Student: The target is a chitin binding peritrophin-A domain-containing protein from Chitinophaga, with this sequence: MKKQILKWSAMLMMTAALTTTFITPSTAYPVGSCYDPYGGKRNTLPDDTYCHVFYTCDDWYQPVMHECPWGLVFDMQLEVCNWPEFSQTWPWCW

The starting nanobody is: QVQLVESGGGSVQAGGSLRLSCAASGQTSSIKLMGWFRQAPGKEREGVAALDTAKGNTYYADSVKGRFTVSLDNAKNTVYLQMNSLKPEDTALYYCAAIALDEDSDDPYAQKAYWGQGTQVTVSA

A model of the two together, with the target as the first chain:
Amino acid sequence: MKKQILKWSAMLMMTAALTTTFITPSTAYPVGSCYDPYGGKRNTLPDDTYCHVFYTCDDWYQPVMHECPWGLVFDMQLEVCNWPEFSQTWPWCW
Amino acid sequence: QVQLVESGGGSVQAGGSLRLSCAASGQTSSIKLMGWFRQAPGKEREGVAALDTAKGNTYYADSVKGRFTVSLDNAKNTVYLQMNSLKPEDTALYYCAAIALDEDSDDPYAQKAYWGQGTQVTVSA
Repeated sequence: MKKQILKWSAMLMMTAALTTTFITPSTAYPVGSCYDPYGGKRNTLPDDTYCHVFYTCDDWYQPVMHECPWGLVFDMQLEVCNWPEFSQTWPWCW
Repeated sequence: QVQLVESGGGSVQAGGSLRLSCAASGQTSSIKLMGWFRQAPGKEREGVAALDTAKGNTYYADSVKGRFTVSLDNAKNTVYLQMNSLKPEDTALYYCAAIALDEDSDDPYAQKAYWGQGTQVTVSA
């Protein structure tokens, strides 16, 4: 006699899969690491989602989040906030 | 804090030249970028030219490349916009702008944009 346990497990997995279809809001996250590959500490990191967000690296190599002023984006080449028209940043930011 | 004062605006005929000046005062050592923007009546403000203060890299809108030149006099904390071969389409209120560290913030990396009051440039056909 086969038990109905396998049928109930399949139903639980289906309901869990349905609950994961909601779109979650994007969150800020740093691109790369505060550890540079040659043993130093990176000065800044860009954000993977928001063009106005950047990070500095503290003494424990942890990213610390900062925001550019309204209307400015982080320029990855200059490592400062800049106007979008003049900024060297991710292609999707311009 | 940073204060910006523009000068050099005026009226010229098409094909003429003007030089705008923007003198920065206050905490000028905190300035990272200086630039020029313009706004014609009924239009959105647009970037014209900018200069980073550390390396002197310059940036231009496509509509002004080859005609306008931005430059910096570090000793006077003054940015210039040399405008040659002016067209009626260049008629606008020209603003100087700067990006500097925000000295009033608890965050030593905070930055702020500063704007001048603008100087009018009028180019007649």

Tutor: All structures and outcomes here come from computation, and none from experiment.

Student: Numbering straight along each chain, the nanobody's A97 in CDR3 rests against the target's W83. Is A97→H predicted to be neutral for binding?

Tutor: No, it's strongly detrimental, and no reliable bound pose emerges. There is probably too little room beside the tryptophan for histidine's ring.

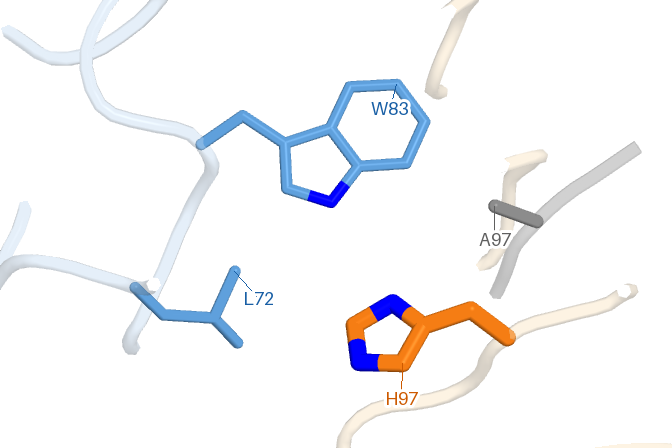
A97→H near the target's L72 and W83, with the old side chain gray, the new one orange and target residues blue. Only one of the repeated predictions is pictured each time, with dashes for its possible hydrogen bonds; the text counts only contacts that most of the models share.

Student: Q111 in CDR3 touches the target's P69, V80 and C81, and hydrogen-bonds to the C81 backbone. True or false: Q111→L is predicted to bind less tightly than the starting design.

Tutor: True, and the pose becomes uncertain. Leucine's side chain cannot hydrogen-bond, so it probably removes an anchor on that target strand.

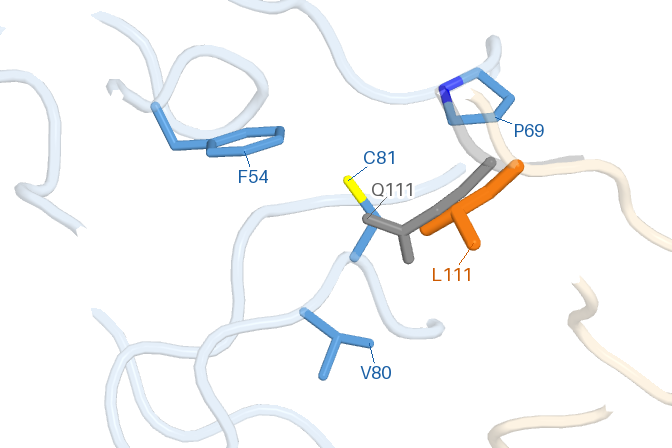
Q111→L with the target's F54, P69, V80 and C81.

Student: D52 in CDR2 lies against the target's L78. Is modelled complex formation favoured or disfavoured by D52→N?

Tutor: Disfavoured, with no dependable pose. Asparagine keeps the size and drops the charge, so removing charge beside this leucine seems insufficient by itself.

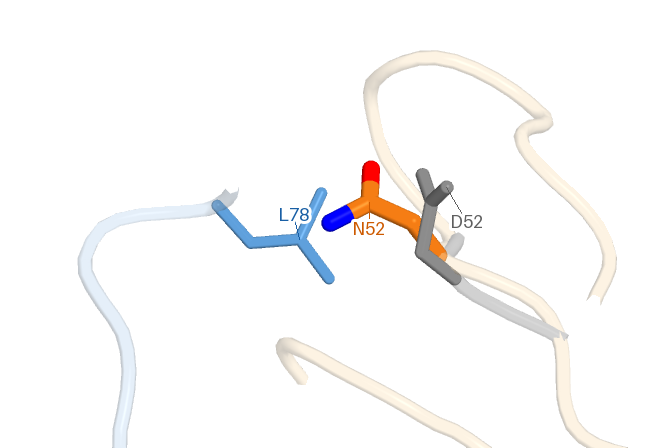
D52→N beside the target's L78.

Student: Y109 in CDR3 covers the target's T56 and H66. Does Y109→R favour predicted binding or disfavour it?

Tutor: It disfavours it heavily, and the nanobody can't be placed with confidence. A flexible, charged chain is probably a poor substitute for a flat ring on these strand residues.

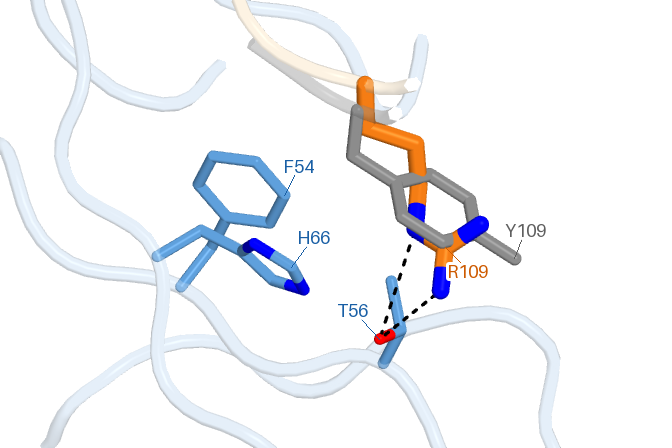
Y109→R with the target's F54, T56 and H66.

Student: Back at D52, next to the target's L78, is D52→T expected to be neutral?

Tutor: No, it's detrimental. Threonine still touches L78, so the contacts don't explain the loss.

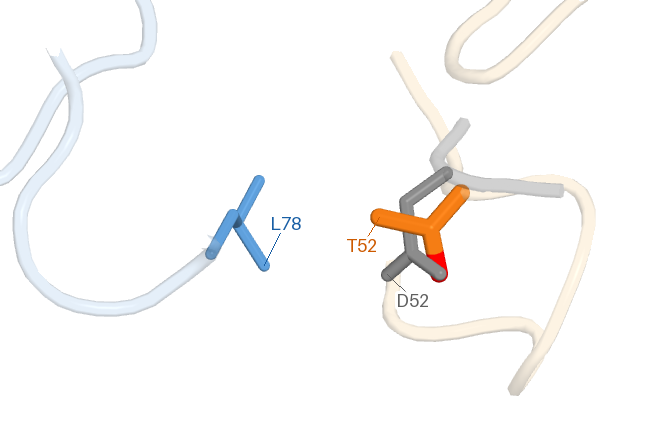
D52→T beside the target's L78.

Student: In CDR3, I99 nestles against the target's L72, N82 and W83, while D107 touches and hydrogen-bonds to its H66. True or false: I99→A with D107→Y gives weaker predicted binding than the best design so far.

Tutor: True, much weaker, with no trustworthy pose. Alanine removes hydrophobic bulk and tyrosine replaces a short acidic hydrogen-bond partner. Either could be responsible.

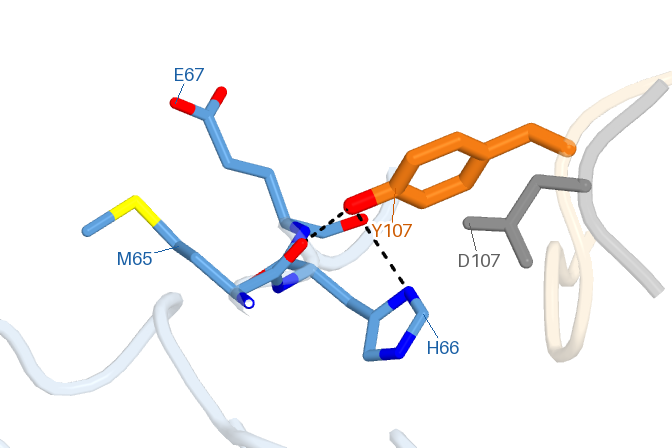
D107→Y with the target's M65, H66 and E67.

Student: N57 in CDR2 only grazes the target's L78. Is complex formation predicted to be favoured or disfavoured by N57→T?

Tutor: Neither, it's about the same. Threonine also just brushes L78, so this position probably contributes little. N57 stays.

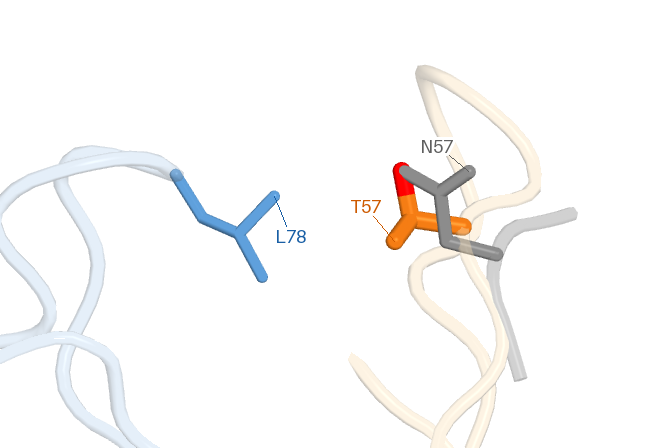
N57→T near the target's L78.

Student: Returning to Y109, over the target's T56 and H66, does Y109→L favour modelled binding or disfavour it?

Tutor: It disfavours it, and the pose is unresolved. Leucine is hydrophobic but smaller and branched, which suggests that the ring's broad face matters.

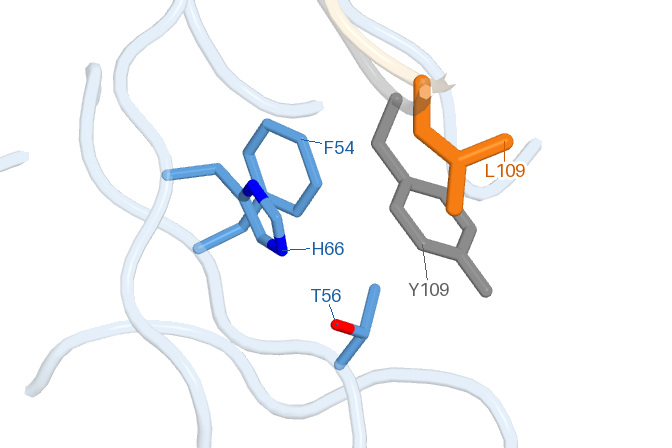
Y109→L laid onto the earlier design's pose, with the target's F54, T56 and H66.

Student: Is I99→E, replacing the isoleucine against the target's L72, N82 and W83, neutral in the predictions?

Tutor: No, it's severely detrimental, leaving no convincing pose. Burying a carboxylate between leucine and tryptophan would strip away its water with little in return.

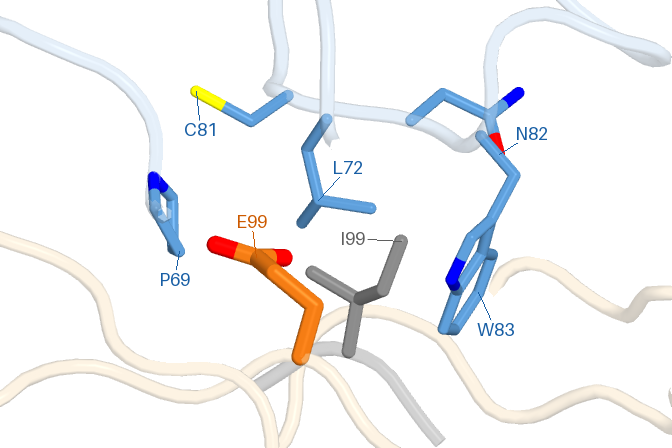
I99→E with the target's P69, L72, C81, N82 and W83.

Student: True or false: A97→M, at the alanine touching the target's W83, is expected to bind less tightly than the best design so far.

Tutor: True, far less, and again no pose is reliable. Methionine is flexible and nonpolar yet fares poorly like histidine, so size is the likely obstacle.

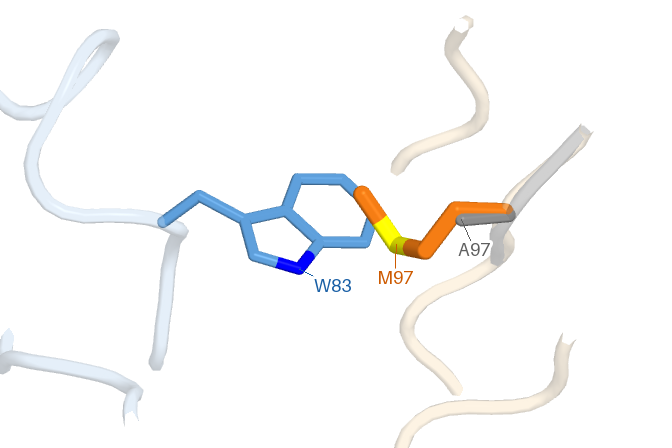
A97→M laid onto the earlier design's pose, with the target's W83.

Student: G35 in CDR1 has no steady target contact, and D52 touches the target's L78. Is modelled complex formation favoured or disfavoured by G35→A together with D52→Y?

Tutor: Favoured, so both are carried forward. A35 reaches the target's W83 and F86, and Y52 lies against L78 and hydrogen-bonds to its backbone, while the nanobody's L33 loses the target's N82. Tyrosine may offer the leucine more surface than the short side chains did, but this trial can't divide the credit.

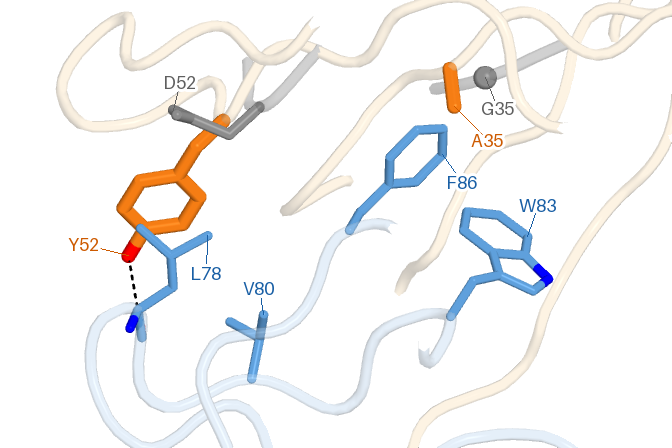
D52→Y and G35→A with the target's L78, V80, W83 and F86.

Student: A113 in CDR3 hardly reaches the target's L72 and W83. Does A113→L favour predicted binding or disfavour it?

Tutor: It favours it, and joins the best design so far. Leucine sits against both residues, probably filling hydrophobic space that alanine left open. Elsewhere, the nanobody's L33 trades W83 for N82, its Q111 picks up P69, and its I99 and W115 lose C81 and W83 respectively.

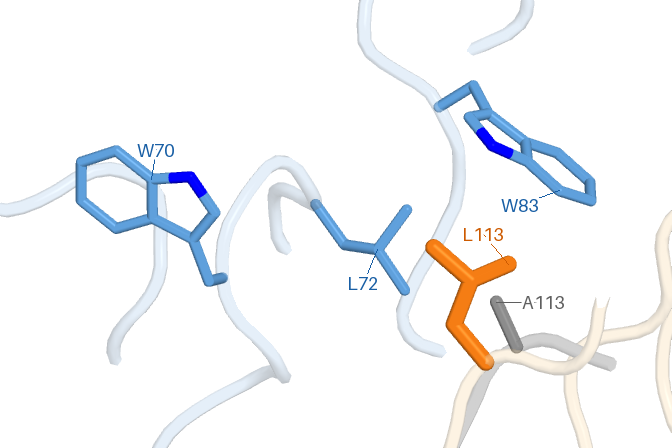
A113→L with the target's W70, L72 and W83.

Student: Y52 now touches the target's L78 and V80. Is Y52→E neutral for computed binding?

Tutor: No, it's detrimental. Glutamate keeps L78 but loses V80. A ring seems to suit these two nonpolar side chains better than an acid does.

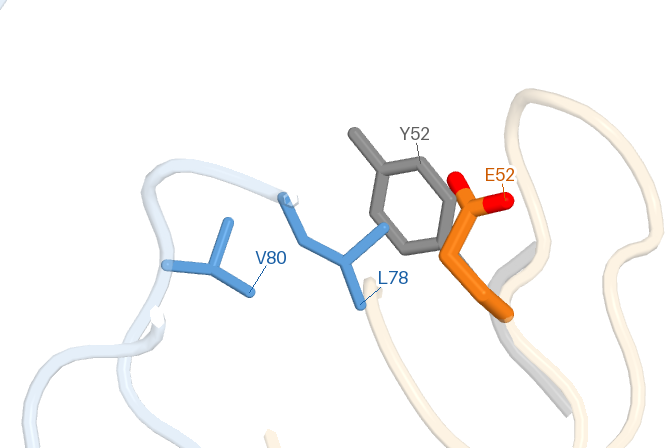
Y52→E with the target's L78 and V80.

Student: In this design Y109 touches the target's F54, T56 and H66. True or false: Y109→L here is predicted to bind less tightly than the best design so far.

Tutor: True, by a wide margin. Leucine touches the same three residues, so the contacts alone don't account for it. Perhaps it fits them less closely than a flat ring.

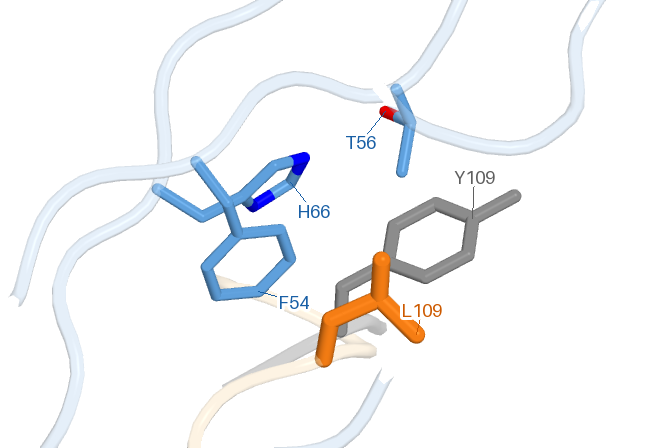
Y109→L with the target's F54, T56 and H66.

Student: A35 rests on the target's W83. Is predicted complex formation favoured or disfavoured by reverting it, A35→G?

Tutor: Favoured, so glycine is carried forward. It only skims W83, but the nanobody's A50 now meets that tryptophan. Removing the methyl may let the ring settle better. This also suggests that Y52 drove the earlier paired gain, though L113 has been added since.

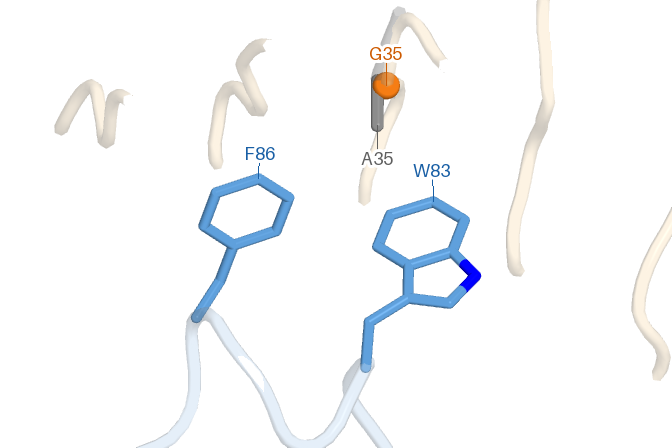
A35→G with the target's W83 and F86.

Student: Y109 covers the target's T56 and H66, and Q111 touches its P69 and C81, hydrogen-bonding to the C81 backbone. Does Y109→E with Q111→L favour modelled binding or disfavour it?

Tutor: The pair disfavours it. Both new residues keep those neighbours, but the hydrogen bond disappears and the nanobody's L113 loses the target's L72. Losing either the ring or the bond could explain it.

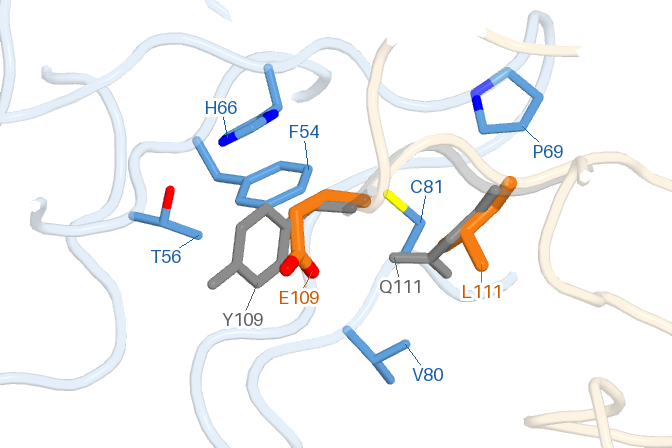
Q111→L and Y109→E with the target's F54, T56, H66, P69, V80 and C81.

Student: I99 now touches the target's L72, C81, N82 and W83. Is I99→P expected to be neutral?

Tutor: No, it's very detrimental. Proline keeps only L72 and W83. The nanobody's A50 also loses W83, and its Q111 loses the hydrogen bond to C81. Proline's shorter reach and rigid backbone may unsettle the surrounding loop.

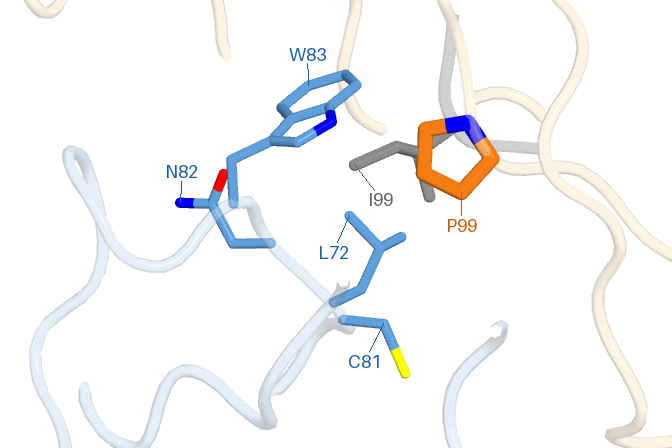
I99→P with the target's L72, C81, N82 and W83.

Student: L113 lies against the target's L72 and W83. True or false: L113→M has weaker predicted binding than the best design so far.

Tutor: False, it's roughly equal. Methionine touches both residues too, so a hydrophobic side chain of about this size seems sufficient. Leucine stays.

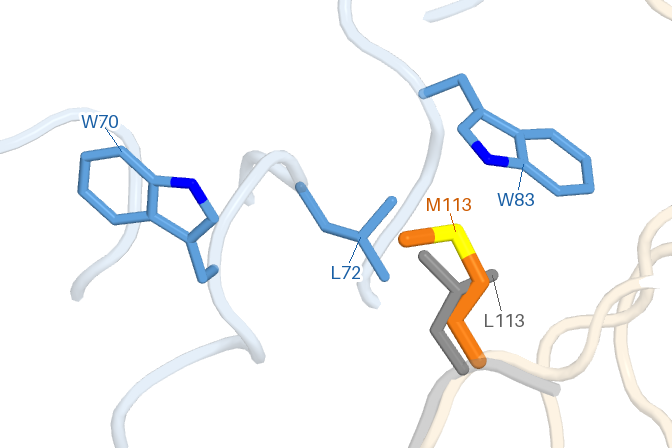
L113→M with the target's W70, L72 and W83.

Student: Which design comes out best overall?

Tutor: The one carrying D52→Y and A113→L, with position 35 back to glycine. It is predicted to bind far better than the start, with a confidently modelled interface: QVQLVESGGGSVQAGGSLRLSCAASGQTSSIKLMGWFRQAPGKEREGVAALYTAKGNTYYADSVKGRFTVSLDNAKNTVYLQMNSLKPEDTALYYCAAIALDEDSDDPYAQKLYWGQGTQVTVSA

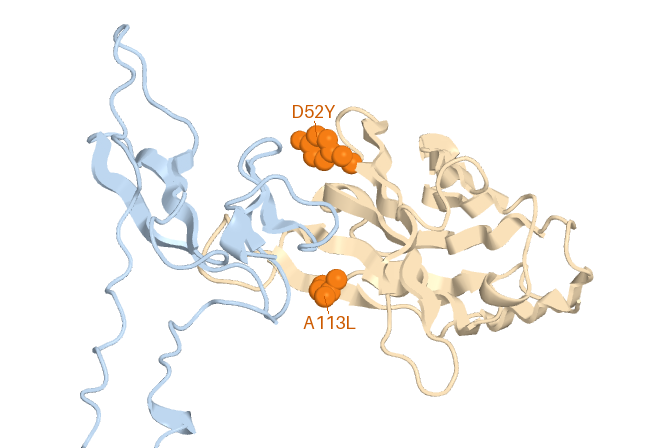
The whole final complex, with the target pale blue, the nanobody pale orange and side chains that differ from the start as orange spheres.

Student: What does this target want from a binder?

Tutor: The predictions favour a close hydrophobic fit around the target's W83 and L72. The nanobody's I99 and a leucine or methionine at 113 touch both, while L33, F37, A50 and A97 also surround W83. Small side chains do best nearby, with alanine at 97 and glycine at 35.

They also favour tyrosine at 52 against the target's L78, tyrosine at 109 over its T56 and H66, and glutamine at 111 to hydrogen-bond with its C81 backbone. The modelled interface includes hydrogen bonds from D107 to the target's H66 and from the G47 backbone to its E85, plus A50 and Y59 against its F86, though no trial isolates these.

The changes to avoid, on these predictions, are bulk at 97, charge or proline at 99, smaller polar or acidic replacements for Y52, loss of the ring at 109, and loss of the hydrogen-bonding side chain at 111.